Engineer: The target is an Hsp20/alpha crystallin family protein from a Planctomycetales bacterium: MAERHSFFVPTRHPCAPDWQPPVDVYRCPRGWLVKVDLAGVRRDEIRVSCRQRQLVITGERRDCRVIDGQQAYSMEICYSQFERRIELPVEIEQLDIQVDYRDGMLLISLSQEGSS

The starting binder is a nanobody: QVQLVESGGGSVQAGGSLRLSCAASGSISGRLNVGWFRQAPGKEREGVAALLVEFRIEYYANSVKGRFTVSLDNAKNTVYLQMNSLKPEDTALYYCAAGDKHTLRLRRHKARDYWGQGTQVTVSA

Structure prediction before any mutation:
Amino acid sequence: MAERHSFFVPTRHPCAPDWQPPVDVYRCPRGWLVKVDLAGVRRDEIRVSCRQRQLVITGERRDCRVIDGQQAYSMEICYSQFERRIELPVEIEQLDIQVDYRDGMLLISLSQEGSS
Amino acid sequence: QVQLVESGGGSVQAGGSLRLSCAASGSISGRLNVGWFRQAPGKEREGVAALLVEFRIEYYANSVKGRFTVSLDNAKNTVYLQMNSLKPEDTALYYCAAGDKHTLRLRRHKARDYWGQGTQVTVSA
Repeated sequence: MAERHSFFVPTRHPCAPDWQPPVDVYRCPRGWLVKVDLAGVRRDEIRVSCRQRQLVITGERRDCRVIDGQQAYSMEICYSQFERRIELPVEIEQLDIQVDYRDGMLLISLSQEGSS
Repeated sequence: QVQLVESGGGSVQAGGSLRLSCAASGSISGRLNVGWFRQAPGKEREGVAALLVEFRIEYYANSVKGRFTVSLDNAKNTVYLQMNSLKPEDTALYYCAAGDKHTLRLRRHKARDYWGQGTQVTVSA
């Protein structure tokens, strides 16, 4: 029957991969900024692949179990493997890439030239 | 301070494969990027592939996409370049270089990057 806990329970999504992190893409004067919401993902669980015009962000968000015997009452957070594919209107392989991860947010800056 | 030593070069017929190695004498984990560059006679040095170690970001020149793969073995402190489906146009002196992790580049590295001495790859028709 219809789920009544949050209408956005991800375990009901049949699409591969298991879940897709939210993404913002900004056009900047000399390139692009891509922001990926990966709250709860460890830095060493994140992988980024850049080919042609695609960024592919993959990894795993591990479920934290606090108490033995806990039973689900209401669940909205997606865990396990994630994959997000982002296509830009330019060839990424010709851009300089800088990456930072802070506060659960992956920041990917793509610029057209290596300013010094 | 990091010292880099390339190996694995040689002669091969078109369509063949080679695997280049770049062994580092200092740690390359975490804060460095590592790139592969090549220079053919009479041409400028060009970037071929690069790896930002922290996030395992792989970056490839269009001329080698789908044929070359870069990878890291942390235990051996070594970066590899697997070169498949080699063409005579891939003939060059191949270098590895390590630089600042803040920017991953396939263009020429700045003078302050760490460079190996190079290993020759020759692909015959």

Analyst: All structures and outcomes here are computed, not measured, and may not reflect real binding.

Engineer: The first round is I57V in CDR2, numbering sequentially along each chain. Does it bind more tightly than the starting sequence?

Analyst: Yes, it is predicted to. Ile57 rests against the target's Val48 and Val99, while valine keeps Val48, and the binder's Arg107 now reaches target Gln94. The smaller hydrophobic side chain may let the binder settle better against these strands. I57V joins the parent sequence, the best design so far.

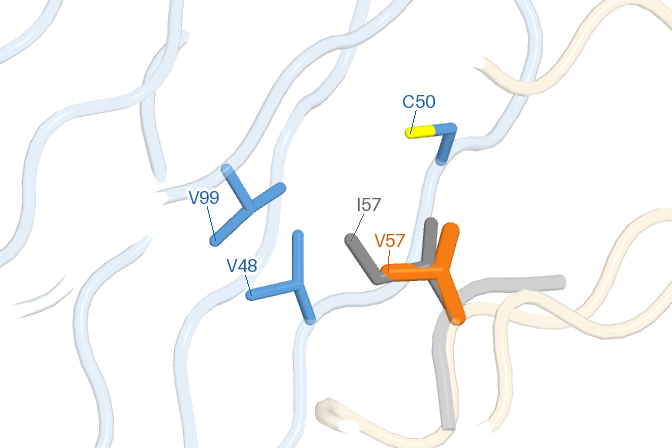
I57V beside target Val48, Cys50 and Val99, with the old side chain gray, the new one orange and target residues blue. Throughout, dashed lines are the polar contacts of just the one model drawn; the description keeps to bonds found in a majority of the models.

Engineer: How does R56D, next door, alter the interaction?

Analyst: The predicted interaction is greatly diminished. Arg56 lies against the target's Arg47, positive beside positive, so aspartate looks attractive on paper. Yet the model finds no reliable placement for this variant, and simple charge pairing doesn't explain that.

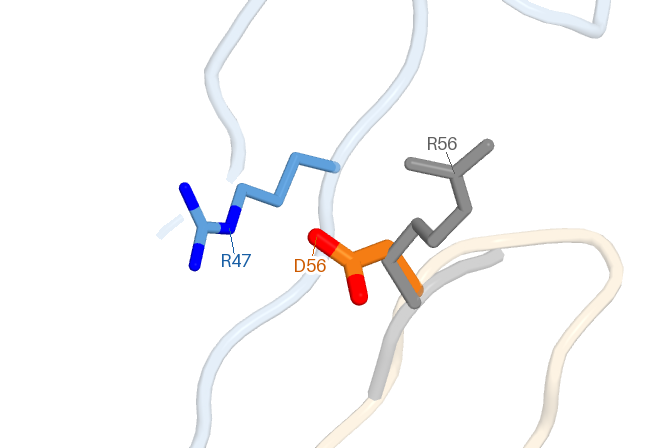
R56D beside target Arg47.

Engineer: Which binds more strongly, E54Y+L104I or the parent sequence?

Analyst: Neither; they look equivalent in the prediction. In CDR2, Glu54's salt bridge to target Arg43 gives way to a backbone hydrogen bond, with Tyr54 lying against that arginine. In CDR3, Ile104 keeps leucine's main-chain bond to target Ile97. The binder's Arg56 and Asn62 gain hydrogen bonds to target Val48 and Gln52, while Arg107 leaves Gln94. These changes may cancel, and the parent sequence stays.

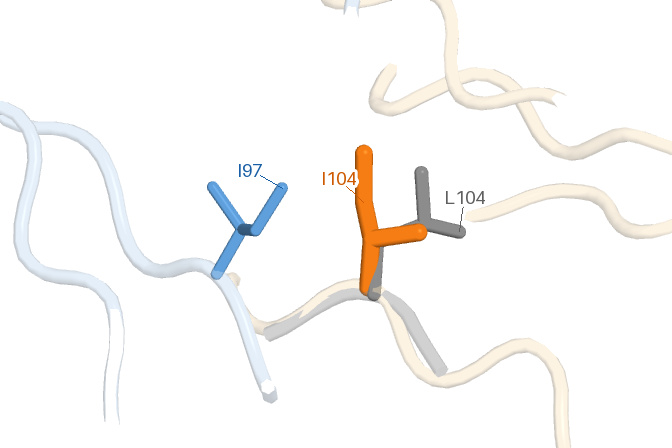
L104I beside target Ile97.

Engineer: Does F55L+R56G in CDR2 tighten binding?

Analyst: No, predicted binding is far weaker, with no dependable bound arrangement. Phe55 covers a broad target patch including Arg43, Ile46, Val99 and Tyr101, and Arg56 leans on Arg47. Leucine offers less surface and glycine may loosen the loop, but this round cannot separate the mutations.

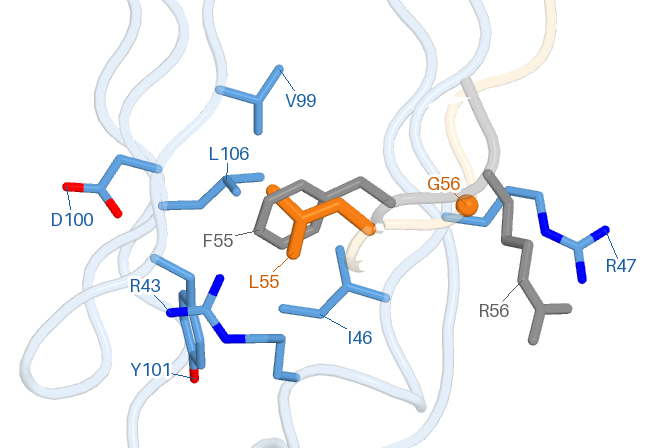
F55L+R56G with target Arg43, Ile46, Arg47, Val99, Asp100, Tyr101 and Leu106.

Engineer: What does L52Y do to the interaction?

Analyst: It sharply diminishes it in the model, which can no longer place the binder with confidence. Leu52 in CDR2 makes a hydrophobic contact with the target's Val99. The space there may be shaped closely around leucine.

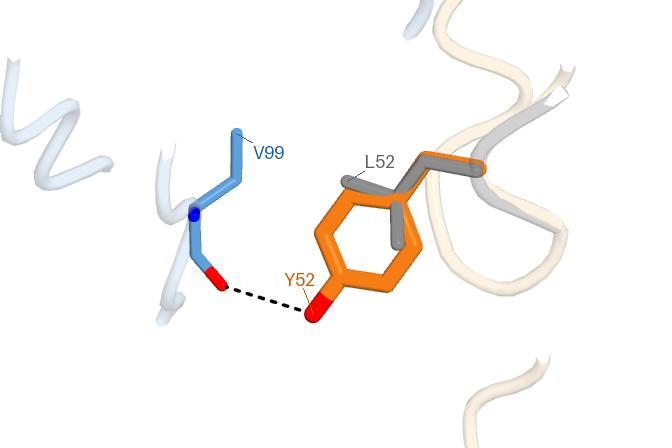
L52Y beside target Val99.

Engineer: How does R108L in CDR3 rank against the parent sequence?

Analyst: The parent sequence is expected to bind more strongly. Arg108 forms a salt bridge with the target's Glu113, whereas leucine finds no lasting partner. Losing that charge pair is the likely cost.

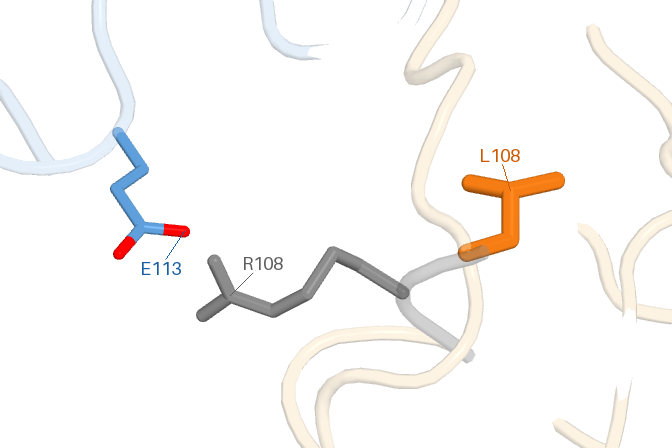
R108L beside target Glu113.

Engineer: Is binding tighter with E54S?

Analyst: No, it is predicted to be weaker, and the binding position becomes uncertain. Serine is short and uncharged, so it cannot reproduce Glu54's salt bridge to target Arg43. Since the tyrosine variant holds level, albeit alongside L104I, reaching the arginine may matter as much as charge.

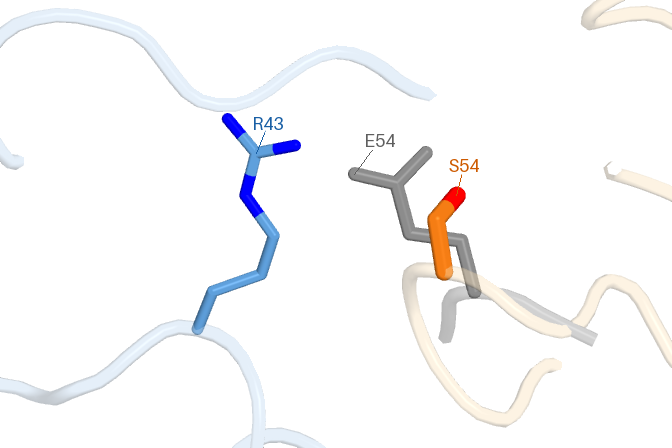
E54S beside target Arg43.

Engineer: How does R56N affect the interaction?

Analyst: The modelled interaction is enhanced. Asn56 still lies against the target's Arg47, without arginine's like-charge repulsion, and adds a main-chain hydrogen bond to Val48. Given the result with similarly sized aspartate, removing positive charge is not enough; a neutral amide may better suit this backbone pairing. R56N enters the parent sequence.

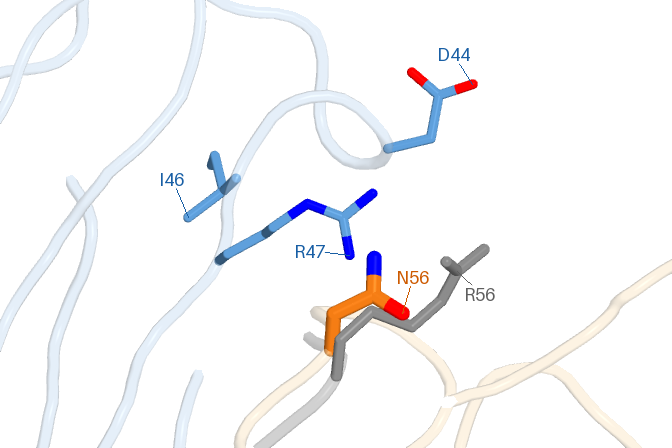
R56N with target Asp44, Ile46 and Arg47.

Engineer: Which is stronger, H102G in CDR3 or the parent sequence?

Analyst: The parent sequence, by prediction. His102 only grazes the target's Ile97, Gln98 and Val99, and glycine still skims the first two. So small a change explains little, though glycine might make the loop too flexible.

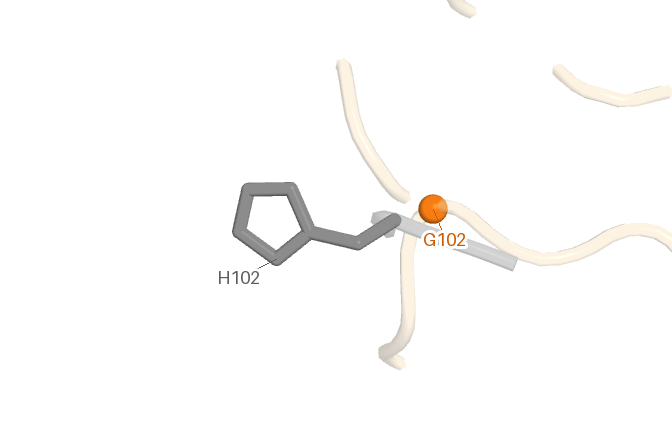
H102G, with no target residue close enough to be drawn.

Engineer: Does N56W+Y59D in CDR2 bind more tightly?

Analyst: No, computed binding is much weaker, and no trustworthy complex emerges. Asn56 pairs with the target's Val48 backbone. Tyr59 nestles against target Cys50, Ile92, Glu93 and Ile97, hydrogen bonding to the backbone of Ile92, Glu93 and Leu95. Tryptophan could crowd its site, and aspartate brings negative charge to a largely hydrophobic spot near Glu93. Either or both could be responsible.

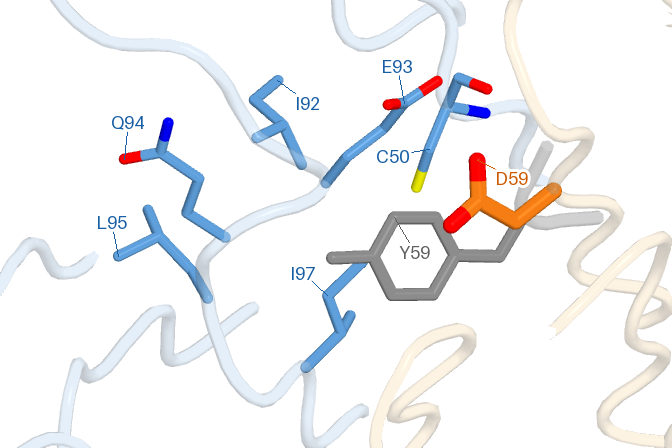
Y59D with target Cys50, Ile92, Glu93, Gln94, Leu95 and Ile97.

Engineer: What is the effect of T103I in CDR3?

Analyst: The predicted interaction is diminished. Both side chains touch the target's Asp96 and Gln98, but only threonine hydrogen bonds to Gln98. This polar stretch of strand seems to favor the hydroxyl over extra hydrocarbon.

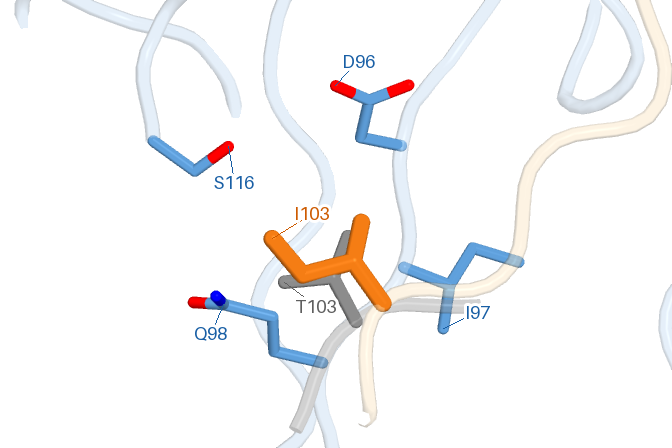
T103I with target Asp96, Ile97, Gln98 and Ser116.

Engineer: How does F55L+R107K compare with the parent sequence?

Analyst: The variant appears stronger in the prediction. Leu55 keeps phenylalanine's contacts with target Arg43, Val99 and Asp100 but gives up Tyr101. In CDR3, Lys107 only brushes target Gln94, where arginine rested. These lighter contacts don't explain the gain, and neither mutation can take sole credit. Leucine is tolerated here, which hints that glycine was the trouble in F55L+R56G. Both F55L and R107K carry forward.

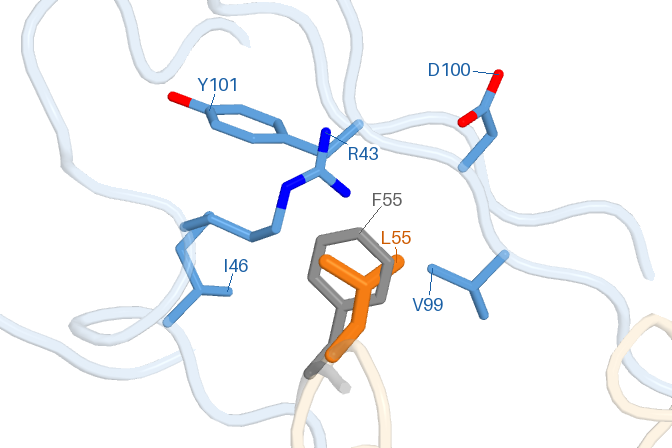
F55L with target Arg43, Ile46, Val99, Asp100 and Tyr101.

Engineer: Does L52I give tighter binding?

Analyst: No, binding is expected to be far weaker. Ile52 presses on the target's Val99, which leucine by now only skims, and the binder's Asn56 gains a hydrogen bond to the target's Ile46 backbone. However, Thr103 loses its contact and hydrogen bond with target Gln98. Isoleucine branches closer to the backbone and may shift the loops. Together with tyrosine, this suggests a position sensitive to shape.

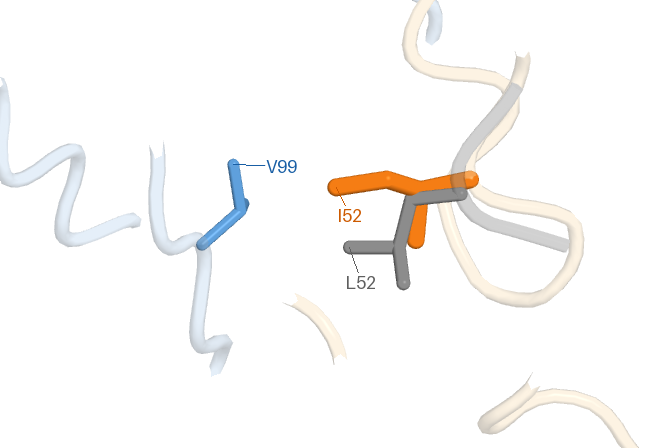
L52I beside target Val99.

Engineer: How does Y59L change the interaction?

Analyst: It enhances it in the model. Leucine gives up tyrosine's hydrogen bonds to the target backbone and its contacts with Cys50 and Glu93, but stays against Ile92 and Ile97. The binder's framework residue Phe68 also gains a backbone hydrogen bond to target Arg51. A compact hydrophobic side chain may fit these isoleucines well enough to make the hydroxyl dispensable. Y59L joins the parent sequence.

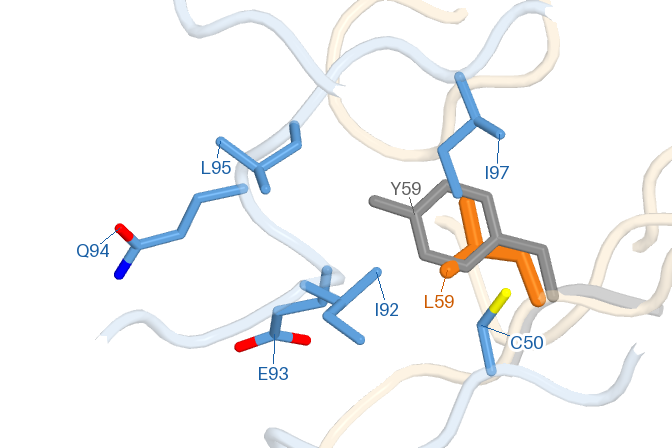
Y59L with target Cys50, Ile92, Glu93, Gln94, Leu95 and Ile97.

Engineer: Which binds more strongly, L104P in CDR3 or the parent sequence?

Analyst: The parent sequence, by a wide predicted margin. Pro104 retains a main-chain hydrogen bond to target Ile97, but the binder's Thr103 loses its Asp96 contact and its hydrogen bond to Gln98, and Leu59 leaves Ile92. Proline's rigid ring probably distorts the loop along this strand.

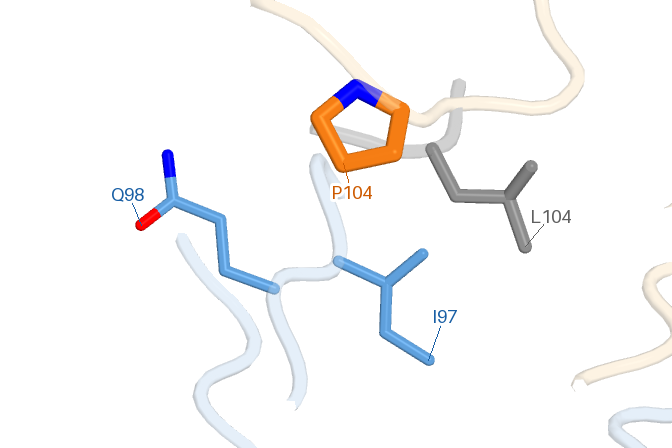
L104P beside target Ile97 and Gln98.

Engineer: Which design is best overall?

Analyst: The one carrying F55L+N56 in its CDR2 core, in full F55L+R56N+I57V+Y59L+R107K, has a confidently modelled interface and is predicted to bind far better than the start: QVQLVESGGGSVQAGGSLRLSCAASGSISGRLNVGWFRQAPGKEREGVAALLVELNVELYANSVKGRFTVSLDNAKNTVYLQMNSLKPEDTALYYCAAGDKHTLRLKRHKARDYWGQGTQVTVSA

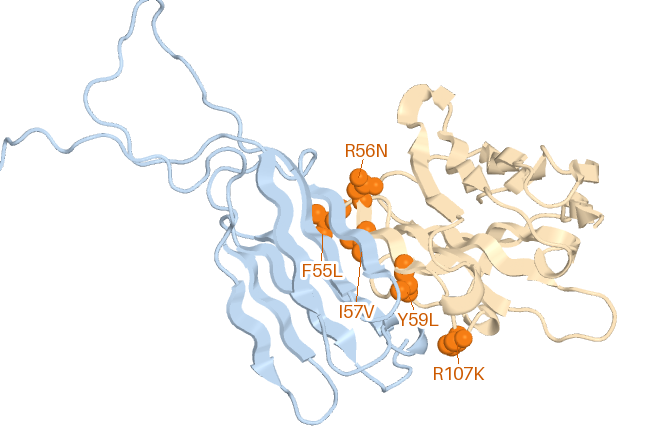
The final complex, with the target pale blue, the binder pale orange and side chains that differ from the start as orange spheres.

Engineer: What does this target want from a binder?

Analyst: The predictions favor main-chain pairing along its strands: binder Asn56, Glu58 and Tyr60 with target Val48 and Cys50, and binder Leu104 with target Ile97. They favor moderately sized hydrophobic side chains at binder positions 55, 57 and 59, covering the target's Val99, Val48, Ile92 and Ile97, with leucine kept at 52 and neutral asparagine at 56.

Around these, the final model has salt bridges from binder Glu54, Glu58, Arg105 and Lys107 to target Arg43, Arg47, Asp96 and Glu93, respectively, though only Glu54 is tested alone. The predictions also favor Thr103's hydroxyl for target Gln98, and keeping the binder's His102 and Arg108.

They argue against tyrosine or isoleucine at 52, serine at 54, aspartate at 56 and proline at 104. Glycine or tryptophan at 56 and aspartate at 59 are suspect too, although each appears only in a paired mutation.